# Fitting a nanobody to a CopZ zinc binding domain-containing protein

How does a binder cover nonpolar side chains that lie among charged and polar groups? Burying hydrocarbon is favorable, but taking water from a polar group is costly unless a new partner replaces it. That is the problem at this site, a patch of helices and loops on a bacterial CopZ zinc binding domain-containing protein.

Target sequence: MEKELFKKCNCCGSTWRSIDDFLSDPAIKLIGYQANFVELELGLFLFNHSCGSTMSIEVQTFSHLYDGPFFKKRMTGSPTCQGLCIKRHELGRCPTECECAYVREVMQIIQAWPKKSHVHASG

Starting nanobody: QVQLQESGGGLVQPGGSLRLSCAASGSTSSIIITGWYRQAPGKQRELVAAIIRNGGTYYADSVKGRFTISRDNAKNTVYLQMNSLKPEDTAVYYCTAAVFDEPDPYWGQGTQVTVSS

The predicted pose of the binder on its target:
């Protein structure tokens, strides 16, 4: 019988069985996004774990969380593009109707994901 | 800005049912996740259920199969149907709404659910 595994922290060995298990864990925080402008779905979301490690997960793992609207025109480098996607630690929404904007909408959903009630002492 | 109003709490016998409502008003188009938390006396607040904008639902293990979260977009209202209630479900239930570009979710005032004979 095969056990389901979504992600494992290679530093401390913690495991998560699903997207919800991972995103709802108060030890996990989205801290960055590394864009892949050739294939947006292969870009990397960067997560800190409370053990001190950083894990990367491809955009395509989470893109189903957002159901639109979507834009077909790539606005990268245009006068209306604020360049958010080249700033690794920028987590805000894209104000431009850009093909890239859906990734930043997914980031909003990830950041807003409800956390399990067990809160660490600092927080 | 979003305001949340819970209703539907009360006293019920073990095995009974209640339906909680959370009516949202204000900038409701900015809501991306709505959820329910509960807090029993002397315990930490815990996530009960959540529904995201795309309709996906998530439940705490302790309520799976007994509780159902649903949404009526026309009324800007999220419901928590609570069946097969047990004394350990006794708590104040809070509705929450997370909105884009805001670091903290909005919270309702809470509604008391008491399961007792």
């Amino acid at each position: 019988m095969e056990k389901e595994l979504f992600k494992k922290c290679n530093c401390c060995g913690s495991t998560w069985r699903s997207i919800d298990d991972f995103l709802s864990d108060p030890a996990i925080k989205l801290i960055g996004y590394q864009a892949n402008f050739v294939e947006l779905e292969l870009g990397l979301f960067l997560f800190n774990h409370s053990c001190g490690s950083t894990m990367s997960i491809e955009v395509q793992t989470f893109s189903h969380l957002y159901d639109g609207p979507f834009f077909k025109k790539r606005m990268t480098g245009s006068p209306t593009c604020q360049g958010l996607c080249i700033k690794r630690h920028e987590l805000g929404r894209c104000p431009t109707e850009c093909e890239c904007a859906y990734v930043r909408e997914v980031m909003q959903i990830i950041q807003a994901w409800p956390k399990k009630s067990h809160v660490h002492a600092s927080g | 800005q979003v305001q949340l109003q819970e209703s539907g709490g009360g006293l019920v016998q073990p095995g009974g049912s209640l339906r909680l409502s959370c009516a949202a008003s204000g900038s409701t188009s900015s809501i991306i996740i709505t959820g329910w938390y509960r807090q029993a006396p002397g315990k930490q607040r815990e996530l009960v259920a959540a529904i995201i904008r795309n309709g996906g639902t998530y439940y705490a293990d302790s309520v799976k199969g007994r509780f159902t979260i649903s949404r009526d977009n026309a009324k800007n209202t999220v419901y928590l149907q609570m069946n097969s209630l047990k004394p350990e479900d006794t708590a104040v239930y809070y509705c929450t709404a997370a909105v884009f570009d805001e670091p903290d979710p909005y919270w309702g005032q809470g509604t008391q659910v008491t399961v007792s004979s």

Every structure and binding outcome here is computed rather than measured. Residues are numbered sequentially along each chain, not by an antibody scheme. Substitutions are always in the binder, whose three binding loops are CDR1, CDR2 and CDR3. Each variant is built on and compared with the reference, the best design so far.

## A50M and R53K

Q: How would you describe the impact of A50M with R53K on binding?

A: Positive, the prediction says. In CDR2, A50 touches only target P114, while the longer, nonpolar methionine also reaches target W113. Binder R53 grazes target D67, whereas lysine has no steady partner.

The pose shifts too. Binder Y37 and R45 gain contact with target V119, and binder L47 with target D20. Binder I32 leaves target Q108, I33 leaves target P114, and Y37 loses its hydrogen bond to the backbone of target K115. Methionine's reach may help, but neither substitution is tested alone. Both carry forward into the new reference.

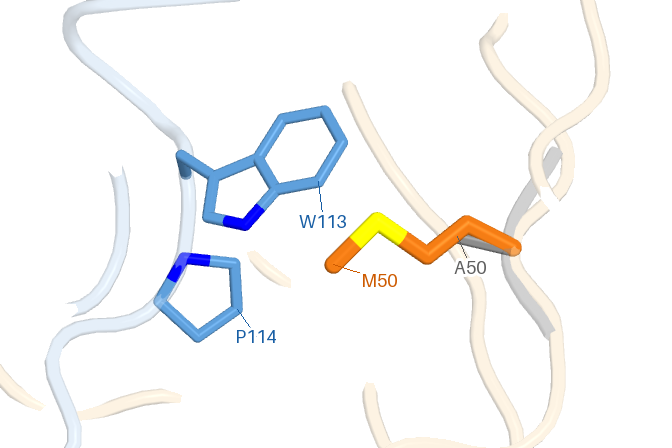
A50M near target W113 and P114, with the old binder laid onto the new pose, the old side chain gray, the new one orange and target residues blue. Each close-up shows one of several predicted models, with close polar atoms joined by dashes; only those that persist from model to model count as bonds in the text.

## A98V

Q: Can you tell me whether A98V improves or worsens binding?

A: It greatly worsens predicted binding. A98, in CDR3, lightly brushes target A112 and P114, and with valine the binder cannot be placed reliably. Two extra methyl groups may be more than this space can hold.

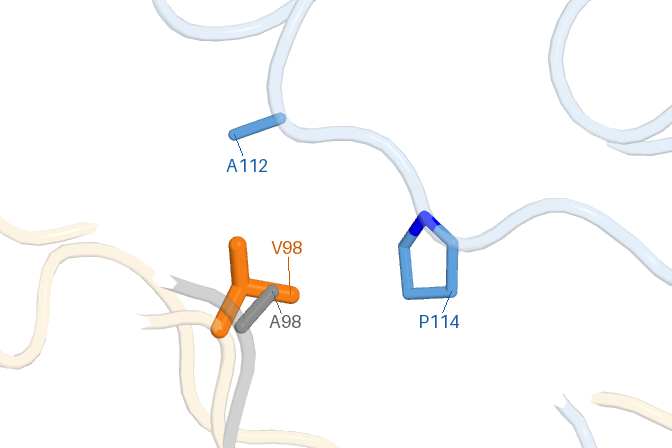
A98V laid onto the reference pose, beside target A112 and P114.

## I33R

Q: Hypothetically, would I33R make this binder worse or better?

A: Much worse, as modelled. I33, in CDR1, rests against target A112 and W113; the arginine variant has no dependable pose. A long, charged side chain is probably a poor match for that nonpolar surface.

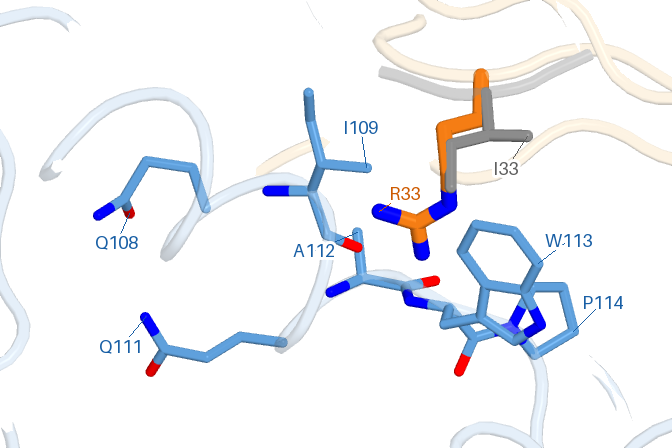
I33R laid onto the reference pose, near target I109, A112, W113 and P114.

## I52S and N54T

Q: Any binding penalty from I52S with N54T?

A: Yes, a large predicted penalty. In the reference, CDR2 residues I52 and N54 touch target I109 and Y66, respectively. Their replacements keep these partners in a shifted pose, and serine adds a hydrogen bond to the backbone of target L65. That bond may not repay the loss of isoleucine's nonpolar bulk, although N54T could also contribute.

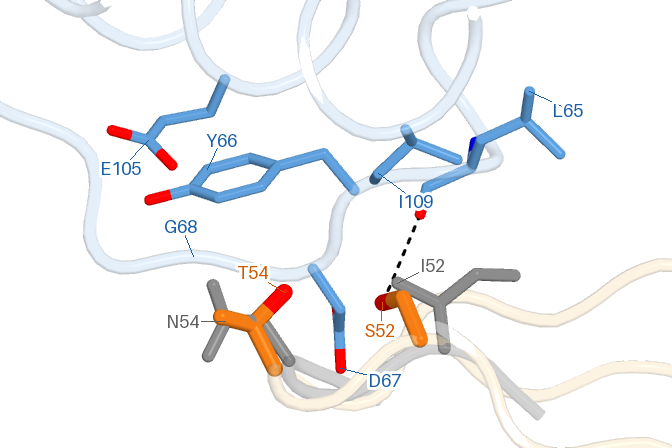
I52S and N54T with target residues including L65, Y66 and I109.

## I33Y and D104S

Q: How would you describe the impact of I33Y with D104S?

A: Strongly negative, by prediction. Binder I33 contacts target A112 and W113, while D104, in CDR3, only skims target H118. The variant finds no convincing placement. Tyrosine's large ring may fit poorly where isoleucine sits, but its effect cannot be separated from that of D104S.

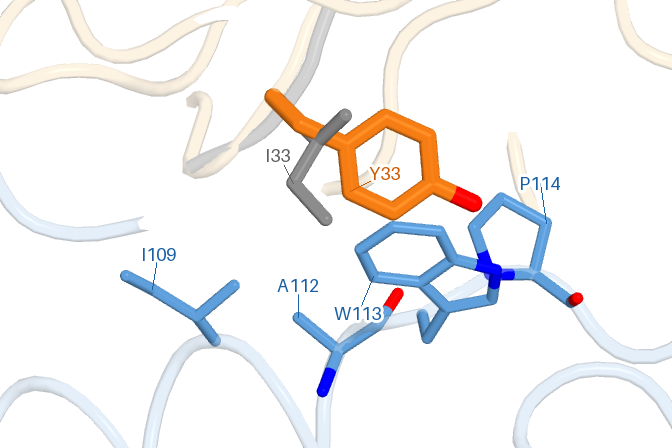
I33Y laid onto the reference pose, near target I109, A112, W113 and P114.

## G56R

Q: Can you tell me whether G56R improves or worsens binding?

A: It is expected to worsen it severely. G56, in CDR2, lies just within reach of target H64, L65 and D67. Arginine might seem a natural partner for that aspartate, yet no reliable complex emerges. The loop may need glycine's small size or its unusual backbone freedom.

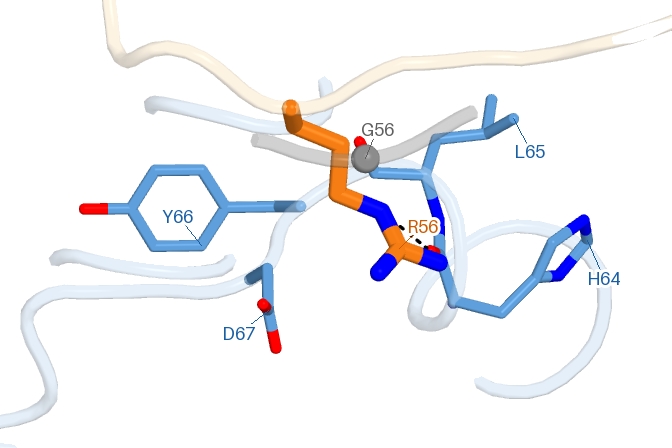
G56R beside target H64, L65, Y66 and D67.

## I52V

Q: Hypothetically, would I52V make binding worse or better?

A: Far worse, in the prediction. Valine still touches target I109, as isoleucine does, but binder Y58 loses contact with target L65. Removing one carbon may loosen the packing between CDR2 and the target, though the contacts only partly explain so large a drop.

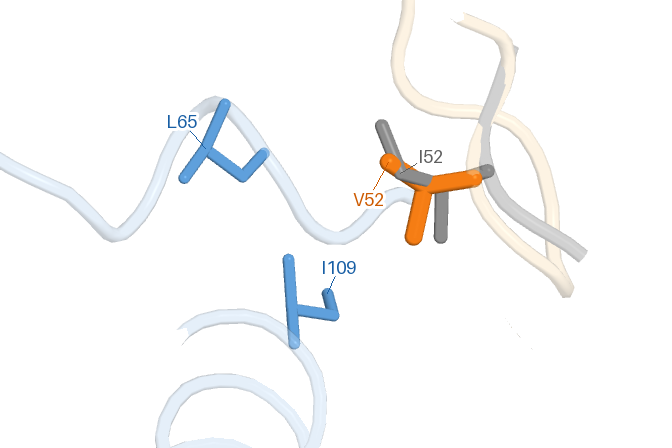
I52V with target L65 and I109.

## M50A and I52A

Q: Any binding penalty from M50A with I52A?

A: Yes, a heavy computed penalty. Binder M50 covers target W113 and P114, and binder I52 meets target I109. With both cut back to a methyl group, the pose becomes uncertain. CDR2 probably loses too much nonpolar surface, but each position's share is unknown.

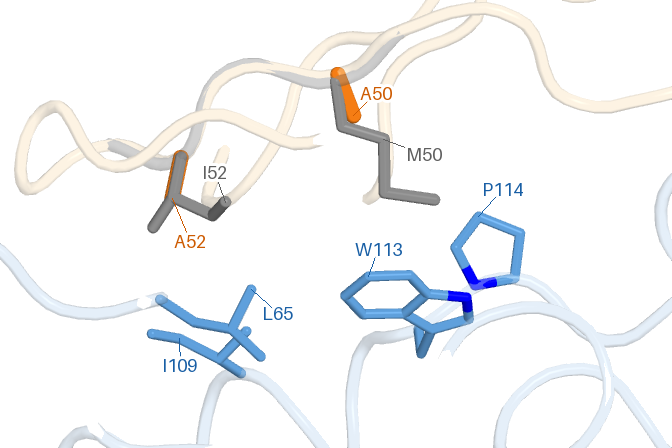
M50A and I52A laid onto the reference pose, near target L65, I109, W113 and P114.

## Y58R

Q: How would you describe the impact of Y58R on binding?

A: Very negative, as modelled. Y58, in CDR2, lies against target I19, D20, L65 and W113 and hydrogen-bonds to the backbone of that aspartate. The arginine variant has no trustworthy pose. Arginine can donate hydrogen bonds, but it presumably cannot reproduce a rigid ring holding a hydroxyl in place.

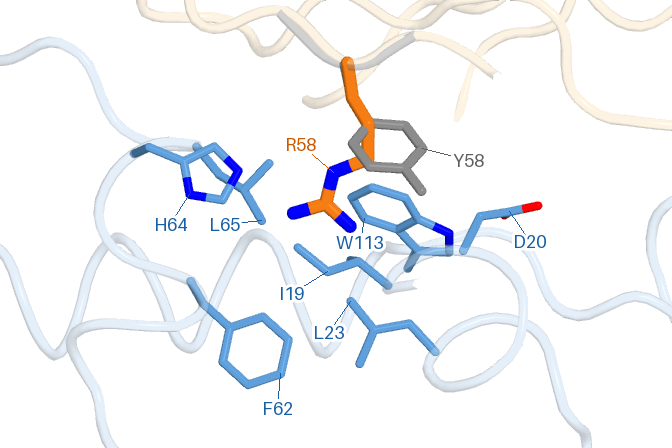
Y58R laid onto the reference pose, near target I19, D20, L65 and W113.

## I52F

Q: Can you tell me whether I52F improves or worsens binding?

A: It improves predicted binding. Where isoleucine reaches only target I109, phenylalanine spans target L65, I109 and W113. Binder I32 also gains contact with target I109, and binder D104 with target H118. The ring appears to fill a nonpolar space, which fits the poor showing of variants with smaller residues here. I52F joins A50M and R53K in the new reference.

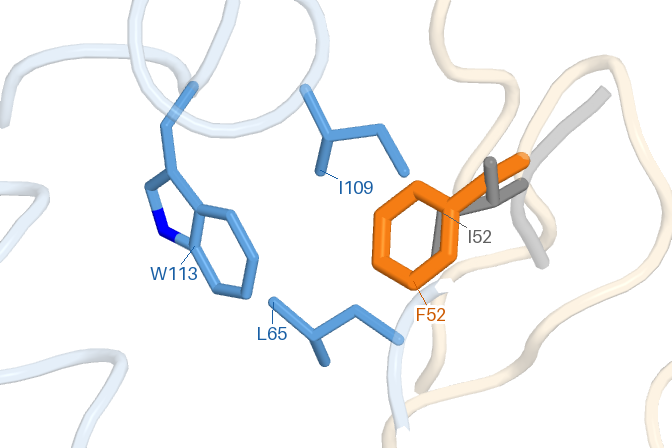
I52F with target L65, I109 and W113.

## I32L and P103K

Q: Hypothetically, would I32L with P103K make this binder worse or better?

A: Worse, by prediction. In CDR1, I32 touches target I109 and A112, but leucine keeps only A112, and neighboring binder I33 loses target W113. In CDR3, P103K exchanges packing against target H118 for a hydrogen bond to it from the binder's backbone. Thinner CDR1 packing is a plausible cause, as is the loss of proline's rigidity.

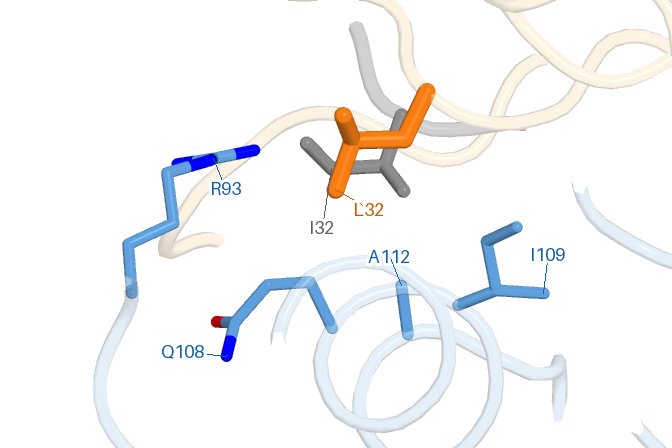
I32L near target R93, Q108, I109 and A112.

## I33F

Q: Any binding penalty from I33F?

A: Yes, a steep one is predicted. Isoleucine's contacts with target A112 and W113 give way to an unresolved pose. Phenylalanine is also nonpolar, so the trouble probably lies in its size or shape.

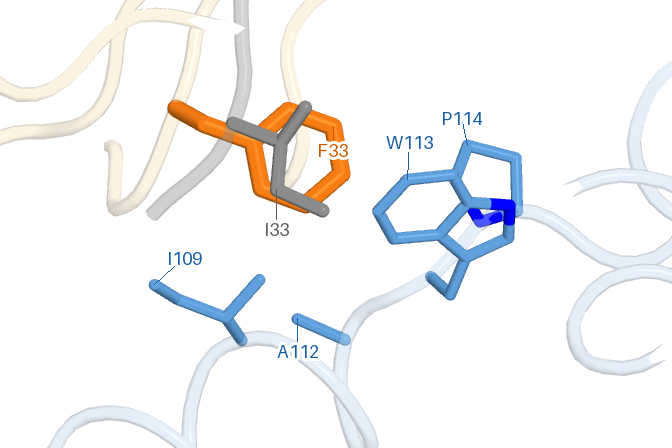
I33F with target I109, A112, W113 and P114.

## N54R and G56S

Q: How would you describe the impact of N54R with G56S?

A: Sharply negative, as computed. Binder N54 leans on target Y66, and binder G56 grazes target L65 and D67. With both replaced, the binder has no well-defined position. Losing the glycine may again matter, but the bulky arginine could equally be responsible.

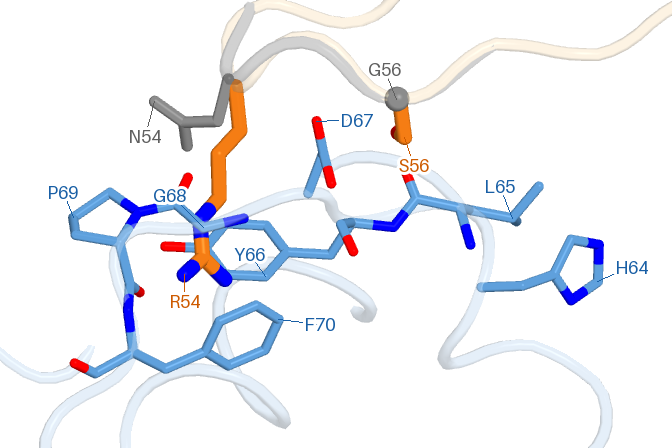
N54R and G56S laid onto the reference pose, along target H64 through F70.

## I33L

Q: Can you tell me whether I33L improves or worsens binding?

A: It worsens modelled binding by a wide margin. Leucine has the same atoms as isoleucine, yet the fit against target A112 and W113 is replaced by no reliable pose at all. Taken with the arginine, tyrosine and phenylalanine variants, this suggests that the position depends on isoleucine's shape, with its branch close to the backbone.

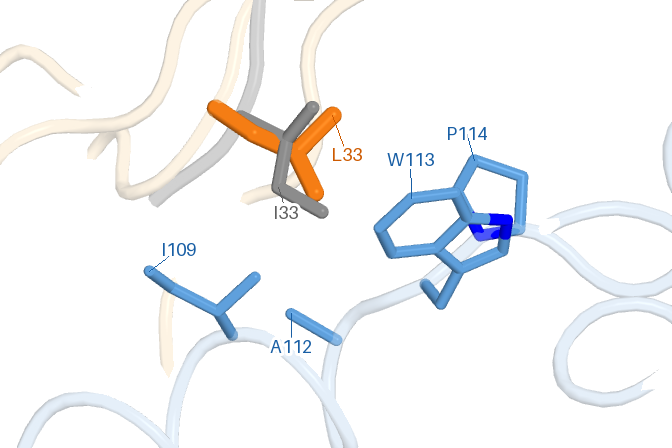
I33L laid onto the reference pose, near target I109, A112, W113 and P114.

## G55K and G56R

Q: Hypothetically, would G55K with G56R make binding worse or better?

A: Much worse, the prediction says. Both CDR2 glycines skim target D67, and G56 also brushes target L65. Two positive side chains yield no credible placement, despite the nearby negative charge. G56R alone has a similar effect on the earlier reference, so little can be concluded about G55K.

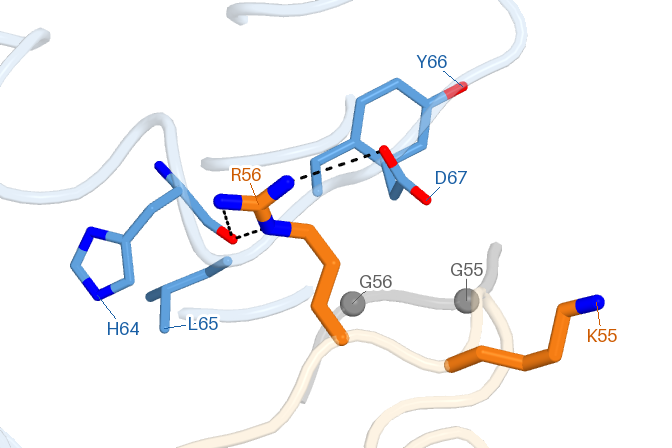
G55K and G56R beside target H64, L65, Y66 and D67.

## Y58F

Q: Any binding penalty from Y58F?

A: Yes, a large one is expected. The ring keeps target I19, D20 and W113, but loses target L65 and the hydrogen bond to the target's D20 backbone. Elsewhere, binder Y37 moves from target V119 to P114, and binder D104 stops packing against target H118. Only a hydroxyl is removed, so its hydrogen bond likely helps position both the ring and the wider interface.

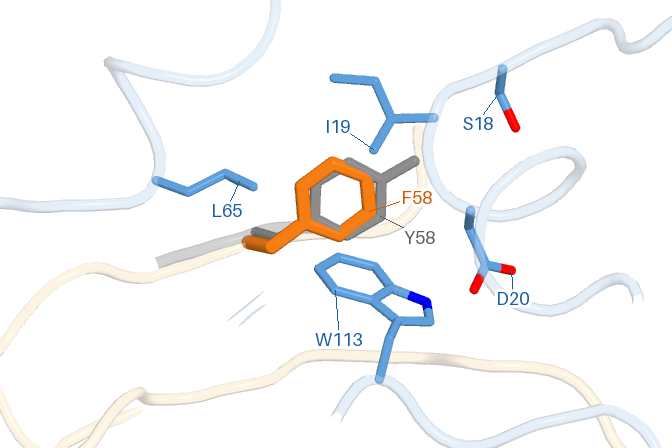
Y58F with target S18, I19, D20, L65 and W113.

## The resulting design

The best design overall carries A50M, I52F and R53K. Its predicted binding is far better than that of the starting nanobody, and its interface is modelled with confidence.

Final sequence: QVQLQESGGGLVQPGGSLRLSCAASGSTSSIIITGWYRQAPGKQRELVAMIFKNGGTYYADSVKGRFTISRDNAKNTVYLQMNSLKPEDTAVYYCTAAVFDEPDPYWGQGTQVTVSS

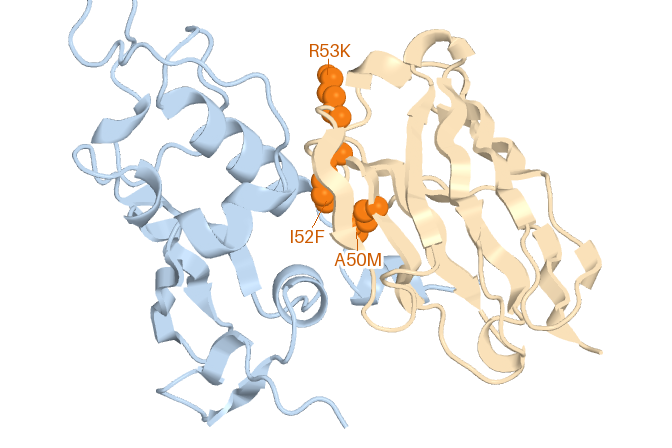
The whole final complex, with the target pale blue, the binder pale orange and the side chains of A50M, I52F and R53K as orange spheres.

## What this target wants from a binder

The predictions favor generous nonpolar cover of target L65, I109, W113 and P114 by CDR2. Phenylalanine is the best residue tried at binder position 52. Methionine at 50 extends that cover, although its benefit is never separated from that of R53K. Position 58 favors tyrosine, apparently for both its ring and its bond to the target's D20 backbone.

Around target A112, exact fit seems to matter more than bulk. The predictions favor isoleucine at binder position 33, alanine over valine at 98 and, less certainly, isoleucine at 32. Binder P103 and D104, with framework residues Y37, Q44, R45 and W107, meet target H118 through H120, but none is tested alone.

The predictions argue against shrinking binder residue 52, replacing G56 and adding positive charge to CDR2 merely because an aspartate is near. They also warn against assuming that similar side chains are interchangeable: I33L, I52V and Y58F each carry a large predicted cost.